# Fitting a minibinder to the strand edge of Sm D2

The edge of a β-sheet poses two chemical problems at once. Its backbone needs precisely placed hydrogen-bond partners, while the hydrophobic side chains beside it need to be shielded from water. An 84-residue minibinder faced both on small nuclear ribonucleoprotein Sm D2 from Oxymonadida.

Target sequence: MQASGVSEEKVENKDDFTTGPLAVLYHSVKEHSQIFVHLRNNRKLLGRVKAFDRHMNLVMENVKEYWTEYPRKGKGLKRGKPVNKDRYHAKLFLRGDSVVVIVRNPHA

Starting binder sequence: EIYYIDDDDEGKEYTAEESISVLKDIIEEIEDDEILEILFTLNGRWIYLRYKNGFWEVSDGPNFEEFENKPLTNEELLEYLKQL

Modelled complex:
């Protein structure tokens, strides 16, 4: 005979990010770790997340942005040699719908 | 400084195949001894990935279930994601 009538009360927690996919961002903010972000415009960001929300809107700091440009030369039909670019942003607001991948190294 | 990355840069949206291709490129650069946590968006879903000791564990969505006790290689992970 097993008495198992205890109801498990789950708090509906719209802002609890310690579980689920957003835990990556929660721990990044708490531990001040860098993350890598790949965006839908094919730009890459390396920096720290200062704040985030459940839509993956981010405020990032000390961000290095990387991308590649493929210039069109006026000499012919072929594209010119790819050029790798980077840019520094002290602070950056990023729409969540721009994010494809976020990578965190918890021991970095 | 506030920067909106999607200002006039691209009108392009990523397909599931393009998103997986991005992840594949990242995976190819990972060293076997690294430990990584990844948040990946695919088909409007959020997928949590952990990499440790050369293998992947996968958990999906806000309904966070226990990771399967069958770690995946890089190739097995990519194949799994293609089936979602």
């Amino acid at each position: 005979m097993q008495a198992s009538g205890v109801s498990e009360e789950k708090v509906e927690n719209k802002d609890d990010f310690t579980t689920g996919p957003l835990a990556v961002l929660y721990h990044s903010v708490k531990e001040h770790s860098q993350i890598f972000v790949h965006l839908r415009n094919n730009r890459k960001l390396l920096g720290r997340v200062k704040a985030f929300d459940r839509h993956m809107n981010l405020v990032m700091e000390n961000v290095k942005e990387y991308w590649t440009e493929y210039p069109r030369k006026g000499k012919g039909l072929k594209r010119g040699k790819p050029v790798n670019k980077d840019r520094y942003h002290a602070k950056l607001f990023l729409r969540g719908d721009s994010v494809v991948v976020i990578v965190r190294n918890p021991h970095a | 400084e506030i920067y909106y990355i999607d200002d006039d840069d691209e009108g392009k949206e990523y397909t599931a195949e393009e998103s997986i291709s991005v992840l594949k490129d990242i995976i190819e650069e990972i060293e076997d001894d690294e430990i990584l946590e990844i948040l990946f968006t695919l088909n409007g879903r959020w997928i949590y990935l952990r990499y440790k000791n050369g293998f992947w564990e996968v958990s999906d969505g806000p309904n966070f279930e226990e990771f399967e006790n069958k770690p995946l290689t890089n190739e097995e992970l990519l194949e799994y994601l293609k089936q979602l």

In the starting model, the binder's first strand paired with the target's V100 to R104, and its helix lay across the neighboring side chains. All structures and mutation effects here were inferred from computer predictions, not measured. Residues belong to the binder unless identified as the target's.

## 1. Y4F

Y4, in the N-terminal loop, only grazed the target's F93. Removing its hydroxyl was computed to be unfavorable. F4 settled against that target ring and I5 reached the target's L92, while W46 exchanged the target's L22 for V99. These contacts did not explain the decline.

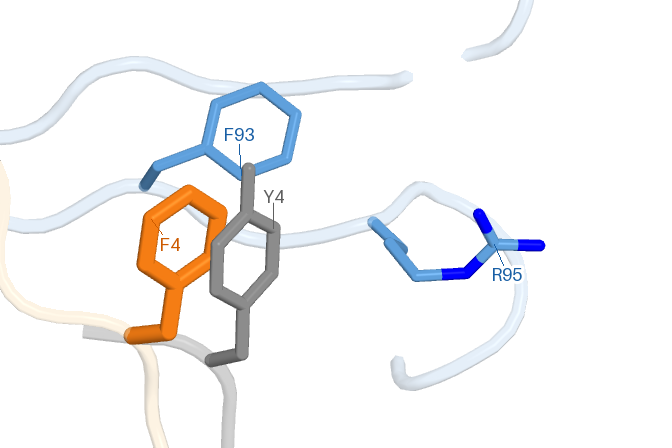
Y4F near the target's F93 and R95, with the old side chain gray, the new one orange and target residues blue. Each close-up shows one of several predicted models, with close polar atoms joined by dashes; only those that persist from model to model count as bonds in the text.

## 2. L39Y+F40W+T41A+Y48F

On the first strand, L39 touched the target's P21, M56 and I102, F40 covered its V101, and T41 hydrogen-bonded to its V99 and V100. Y48, on the second strand, met the target's V24. Together, the mutations were computed to be strongly unfavorable, and no reliable binding arrangement emerged. Larger rings may have crowded the strand pairing, though no single mutation could be blamed.

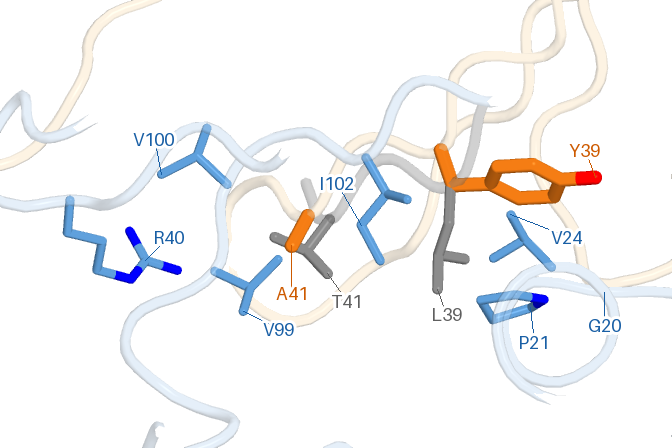
L39Y and T41A beside the target's P21, V99, V100 and I102.

## 3. L36F

L36 began the first strand, against the target's V103 and N105. Phenylalanine here was computed to be highly unfavorable. It kept both partners, and the binder even gained contacts elsewhere, so the cause was unclear. A rigid ring may fit this spot less well than leucine.

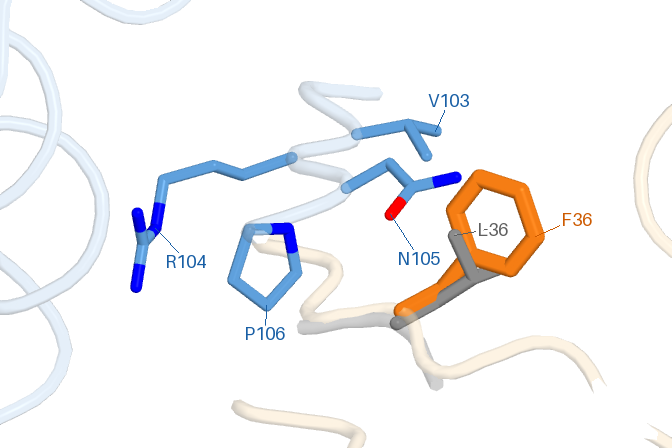
L36F with the target's V103 through P106.

## 4. Y3W

The loop residue Y3 leaned on the target's E65 and hydrogen-bonded to it. The computed effect of tryptophan was unfavorable. W3 lay against the target's F93 instead, which suggested that the new aromatic contact did not repay the rearrangement.

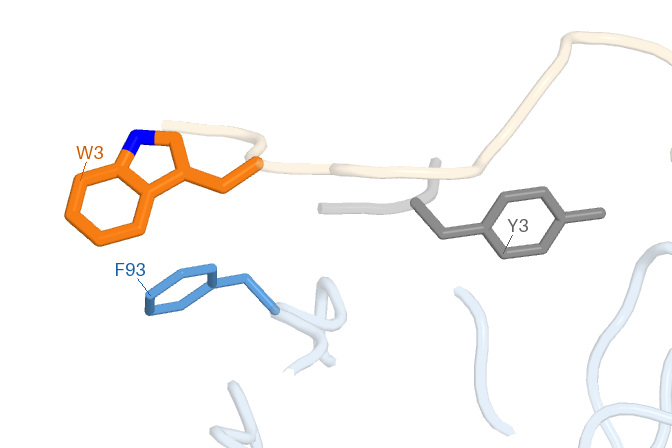
Y3W near the target's F93, with the old binder overlaid on the new pose.

## 5. Y3K+I26Q+E37W+F64L

Y3 contacted the target's E65, the helix residue I26 covered its F36, V101 and V103, and the loop residue F64 touched its G20. E37 held the target's R104 through a backbone hydrogen bond and a salt bridge. This mutant was computed to be very unfavorable and could not be placed with confidence. A polar group in a hydrophobic patch and the loss of the acid were both plausible causes.

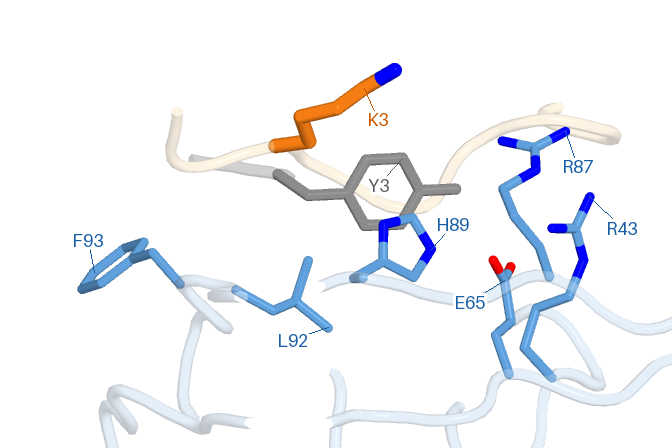
Y3K among the target's E65, R87, H89 and F93.

## 6. V22Y

From the helix, V22 rested on the target's H38 and V100. Tyrosine was computed to be strongly unfavorable, leaving no dependable model of the complex. The space between helix and sheet was probably too tight for its ring.

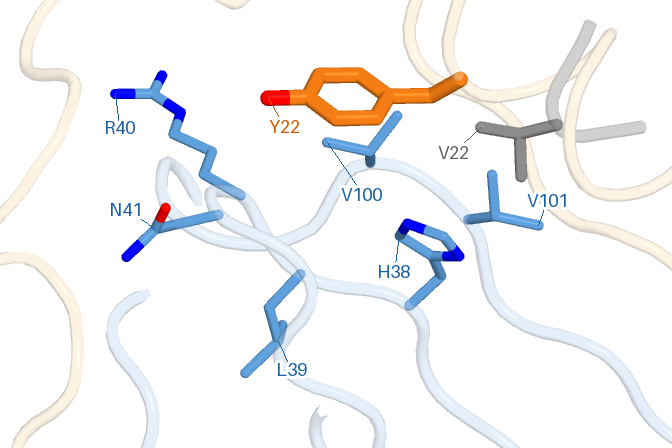
V22Y facing the target's H38, R40 and V100.

## 7. F40M

F40 projected from the first strand onto the target's V101. The swap to methionine came out as highly unfavorable in the computation. M40 still reached that valine, but I26 lost it, and hydrogen bonds from Y14 and T41 to the target's N42 and V99 disappeared. The phenyl ring may have braced its neighbors better than a flexible chain could.

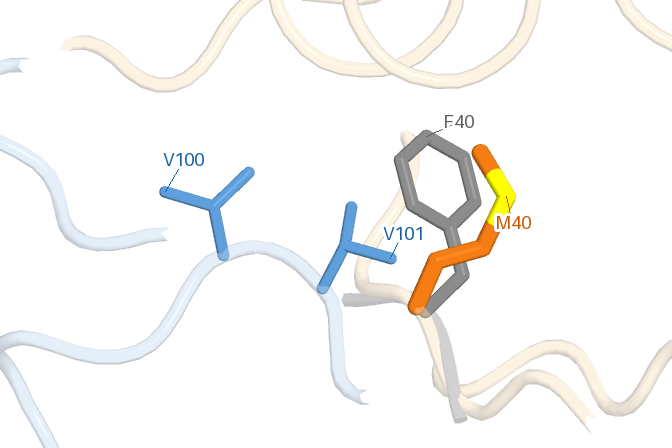
F40M beside the target's V100 and V101.

## 8. Y3R+E37D+T41N+E65N

Y3 bonded to the target's E65, E37 to its R104, and T41 to its V99 and V100. The binder's own E65, in a loop, had no steady partner. The combination was computed to be favorable and replaced the starting sequence as the best design so far.

D37 and N41 preserved the strand's bonds while adding packing against the target's V24 and V100, respectively. W46 gained the target's V99 and I102 but lost its L22. N65 stayed free, and R3 sat near the target's like-charged R87. A closer fit along the strand may have outweighed that repulsion, but the mutations were not tested separately.

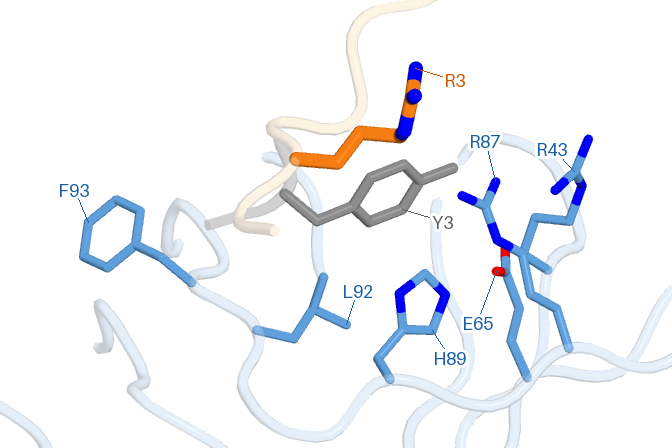
Y3R near the target's E65, R87 and H89.

## 9. L39M

In the updated design, L39 nestled among the target's P21, V24, M56 and I102. Methionine was computed to be unfavorable. It added the target's L22, but V22 and D37 each lost packing, and N41 lost its bond to the target's V99. The longer chain may have nudged the surrounding interface out of place.

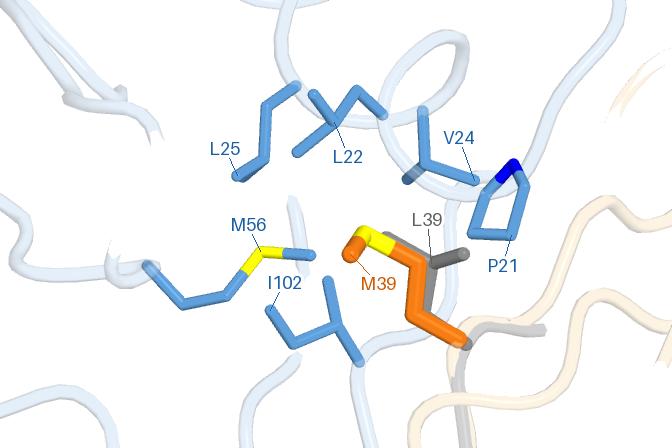
L39M among the target's P21, L22, V24, M56 and I102.

## 10. E1G

The terminal E1 only brushed the target's K91 and L92. Glycine was computed to be about neutral and was not kept. It made the same faint contacts, suggesting that the side chain contributed little.

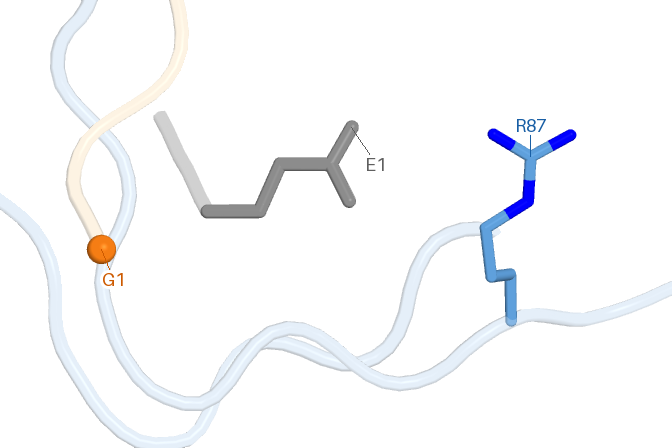
E1G with the target's R87.

## 11. N69S

N69 lay in a loop without lasting target contact. The computed result was essentially unchanged, so asparagine stayed. Serine found no partner either, as expected away from the interface.

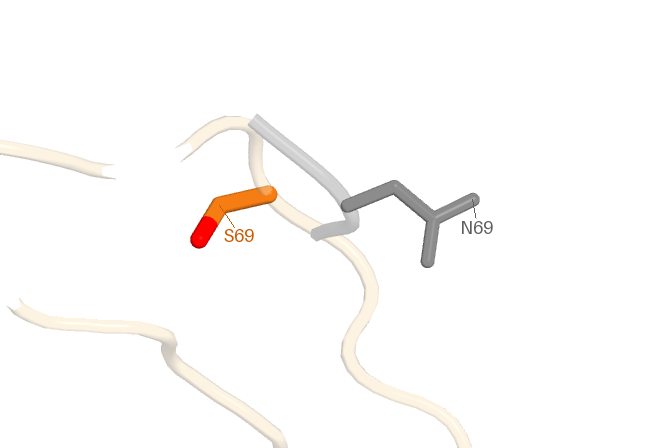
N69S, with no target residue close enough to show.

## 12. I5L+Y14D+I26M+Y48W

I5 touched the target's L39, Y14 its R40 and V100, I26 its F36, H38 and V101, and Y48 its V24. The set was computed to be roughly neutral and was not carried forward. In the loop, L5 and D14 lost steady contact. M26 traded the target's H38 for V103, and W48 added its G20 and P21. Gains and losses may have canceled out.

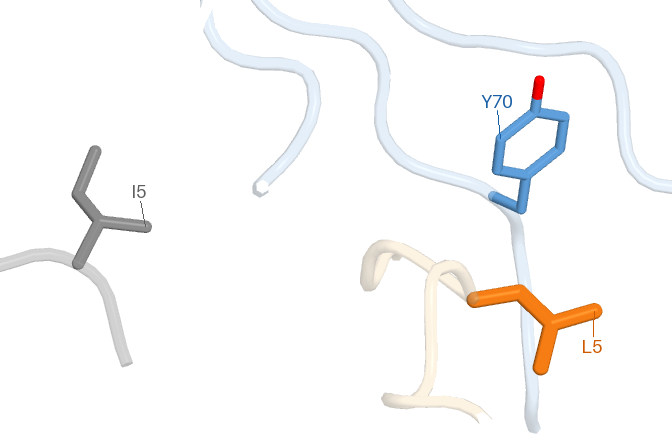
I5L near the target's Y70, with the old binder overlaid on the new pose.

## 13. Y14W+D37N+F40Y+F64M

Y14 lay on the target's R40 and V100, D37 formed the salt bridge to its R104, F40 covered its V100 and V101, and F64 skimmed its G20. Changing all four was computed to be strongly unfavorable, with no trustworthy pose. Neutralizing D37 or burying a hydroxyl at position 40 could have contributed.

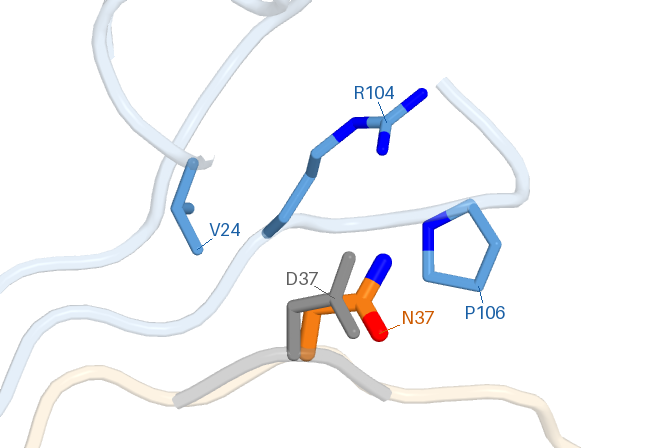
D37N beside the target's V24, R104 and P106.

## 14. Y14L

Besides packing against the target's R40 and V100, Y14 hydrogen-bonded to that arginine's backbone. Leucine was computed to be favorable, making this mutant the best design so far. L14 retained only the packing against the target's R40, so the contacts did not explain the gain. Perhaps a smaller side chain let the loop settle more comfortably.

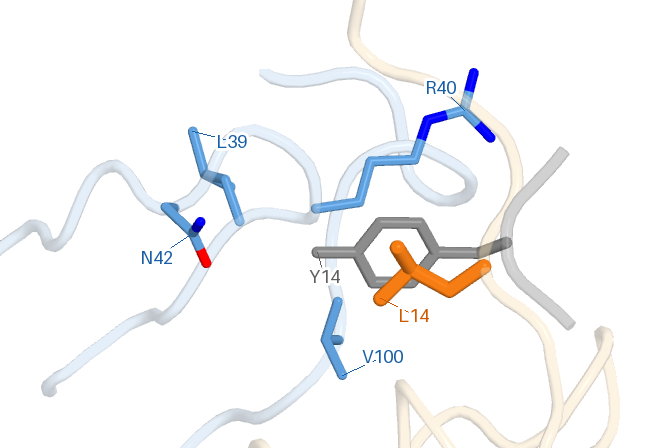
Y14L near the target's R40, N42 and V100.

## 15. I5V+L14S+F40N+N65M

I5 now touched the target's L39, L92 and L94 and paired with the backbone of its F93. L14 met the target's R40, F40 covered its V100 and V101, and N65 grazed its T19 and G20. The computed outcome was very unfavorable.

The binder shifted, leaving V5 and N40 with faint contacts and S14 and M65 with no steady ones. E18 gained a salt bridge to the target's R40, but I26 left its F36. Stripping hydrophobic bulk from several positions probably loosened the fit.

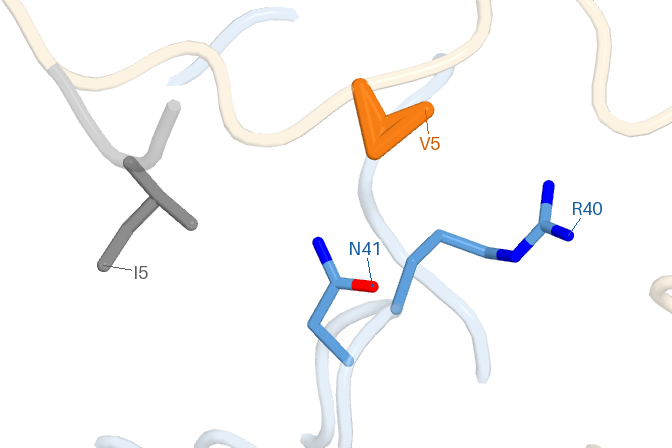
I5V near the target's R40 and N41, with the old binder overlaid on the new pose.

## 16. S19R

On the helix, S19 scarcely reached the target's V100. Arginine made little computed difference and was not adopted. R19 packed against that valine, while N41 lost both its packing there and its bond to the target's V99, apparently an even trade.

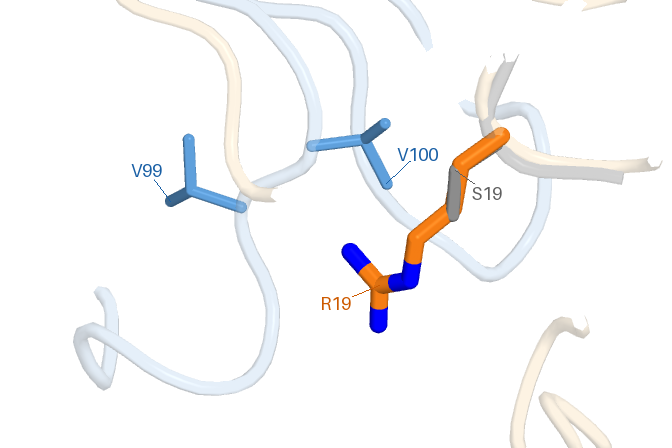
S19R beside the target's V99 and V100.

## 17. Y4F

In the best design so far, Y4 already rested on the target's F93. This time phenylalanine was computed to be about neutral, and tyrosine stayed. F4 kept the ring contact. The contrast with mutant 1 suggested that the hydroxyl's value depended on the surrounding sequence.

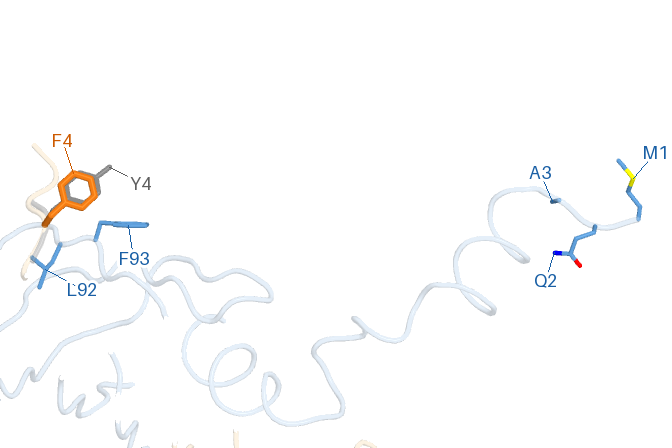
Y4F with the target's L92, F93 and N-terminal residues.

## 18. I5L+I26L+L36Q+L39K

I5 lay against the target's L39, L92 and L94, and I26 against its F36, H38 and V101. On the strand, L36 met the target's V103 and N105, and the binder's L39 met the target's V24, M56 and I102. These mutations were computed to be highly unfavorable, and no convincing complex emerged. Burying lysine's charge was a likely cost, although the other changes may have shared the blame.

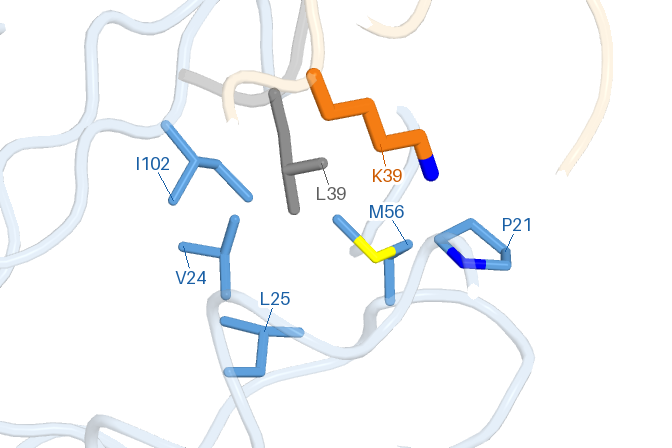
L39K among the target's P21, V24, M56 and I102.

## The best design

Mutant 14 was the best overall, carrying Y3R+Y14L+E37D+T41N+E65N. It was computed to be far more favorable than the start, with a confidently predicted interface.

Final sequence: EIRYIDDDDEGKELTAEESISVLKDIIEEIEDDEILDILFNLNGRWIYLRYKNGFWEVSDGPNFNEFENKPLTNEELLEYLKQL

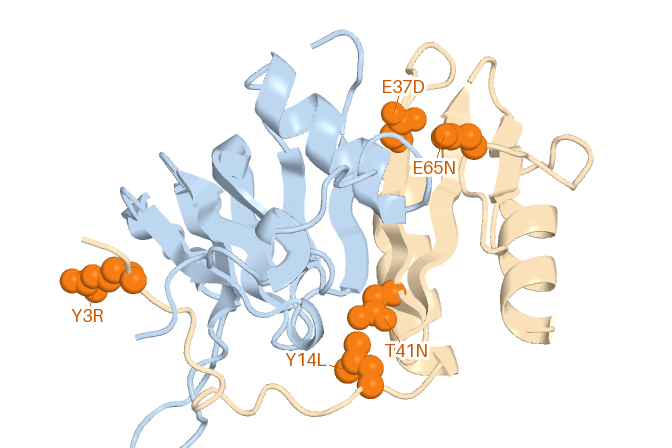
The final complex, with the target pale blue, the binder pale orange and side chains that differ from the start as orange spheres.

## What this target wants from a binder

The predictions favored a strand whose positions 37, 39 and 41 paired with the backbone of the target's R104, I102 and V100. Along it, they preferred leucine at 36 and 39 and phenylalanine at 40, where even hydrophobic substitutes fared worse. An acid at 37 and asparagine at 41 suited the best model, though their separate contributions remained unknown.

On the helix, the favored design placed a compact valine at 22 and a hydrophobic chain at 26 over the target's sheet. Its R3 and I5 bonded to the target's backbone around K91 and F93, and leucine was preferred to tyrosine at 14, beside the target's R40.

The predictions argued against large rings at 22 and 36 and methionine at 39 and 40. Less directly, through combined mutations, they also disfavored polar or charged side chains at 26, 36, 39 and 40.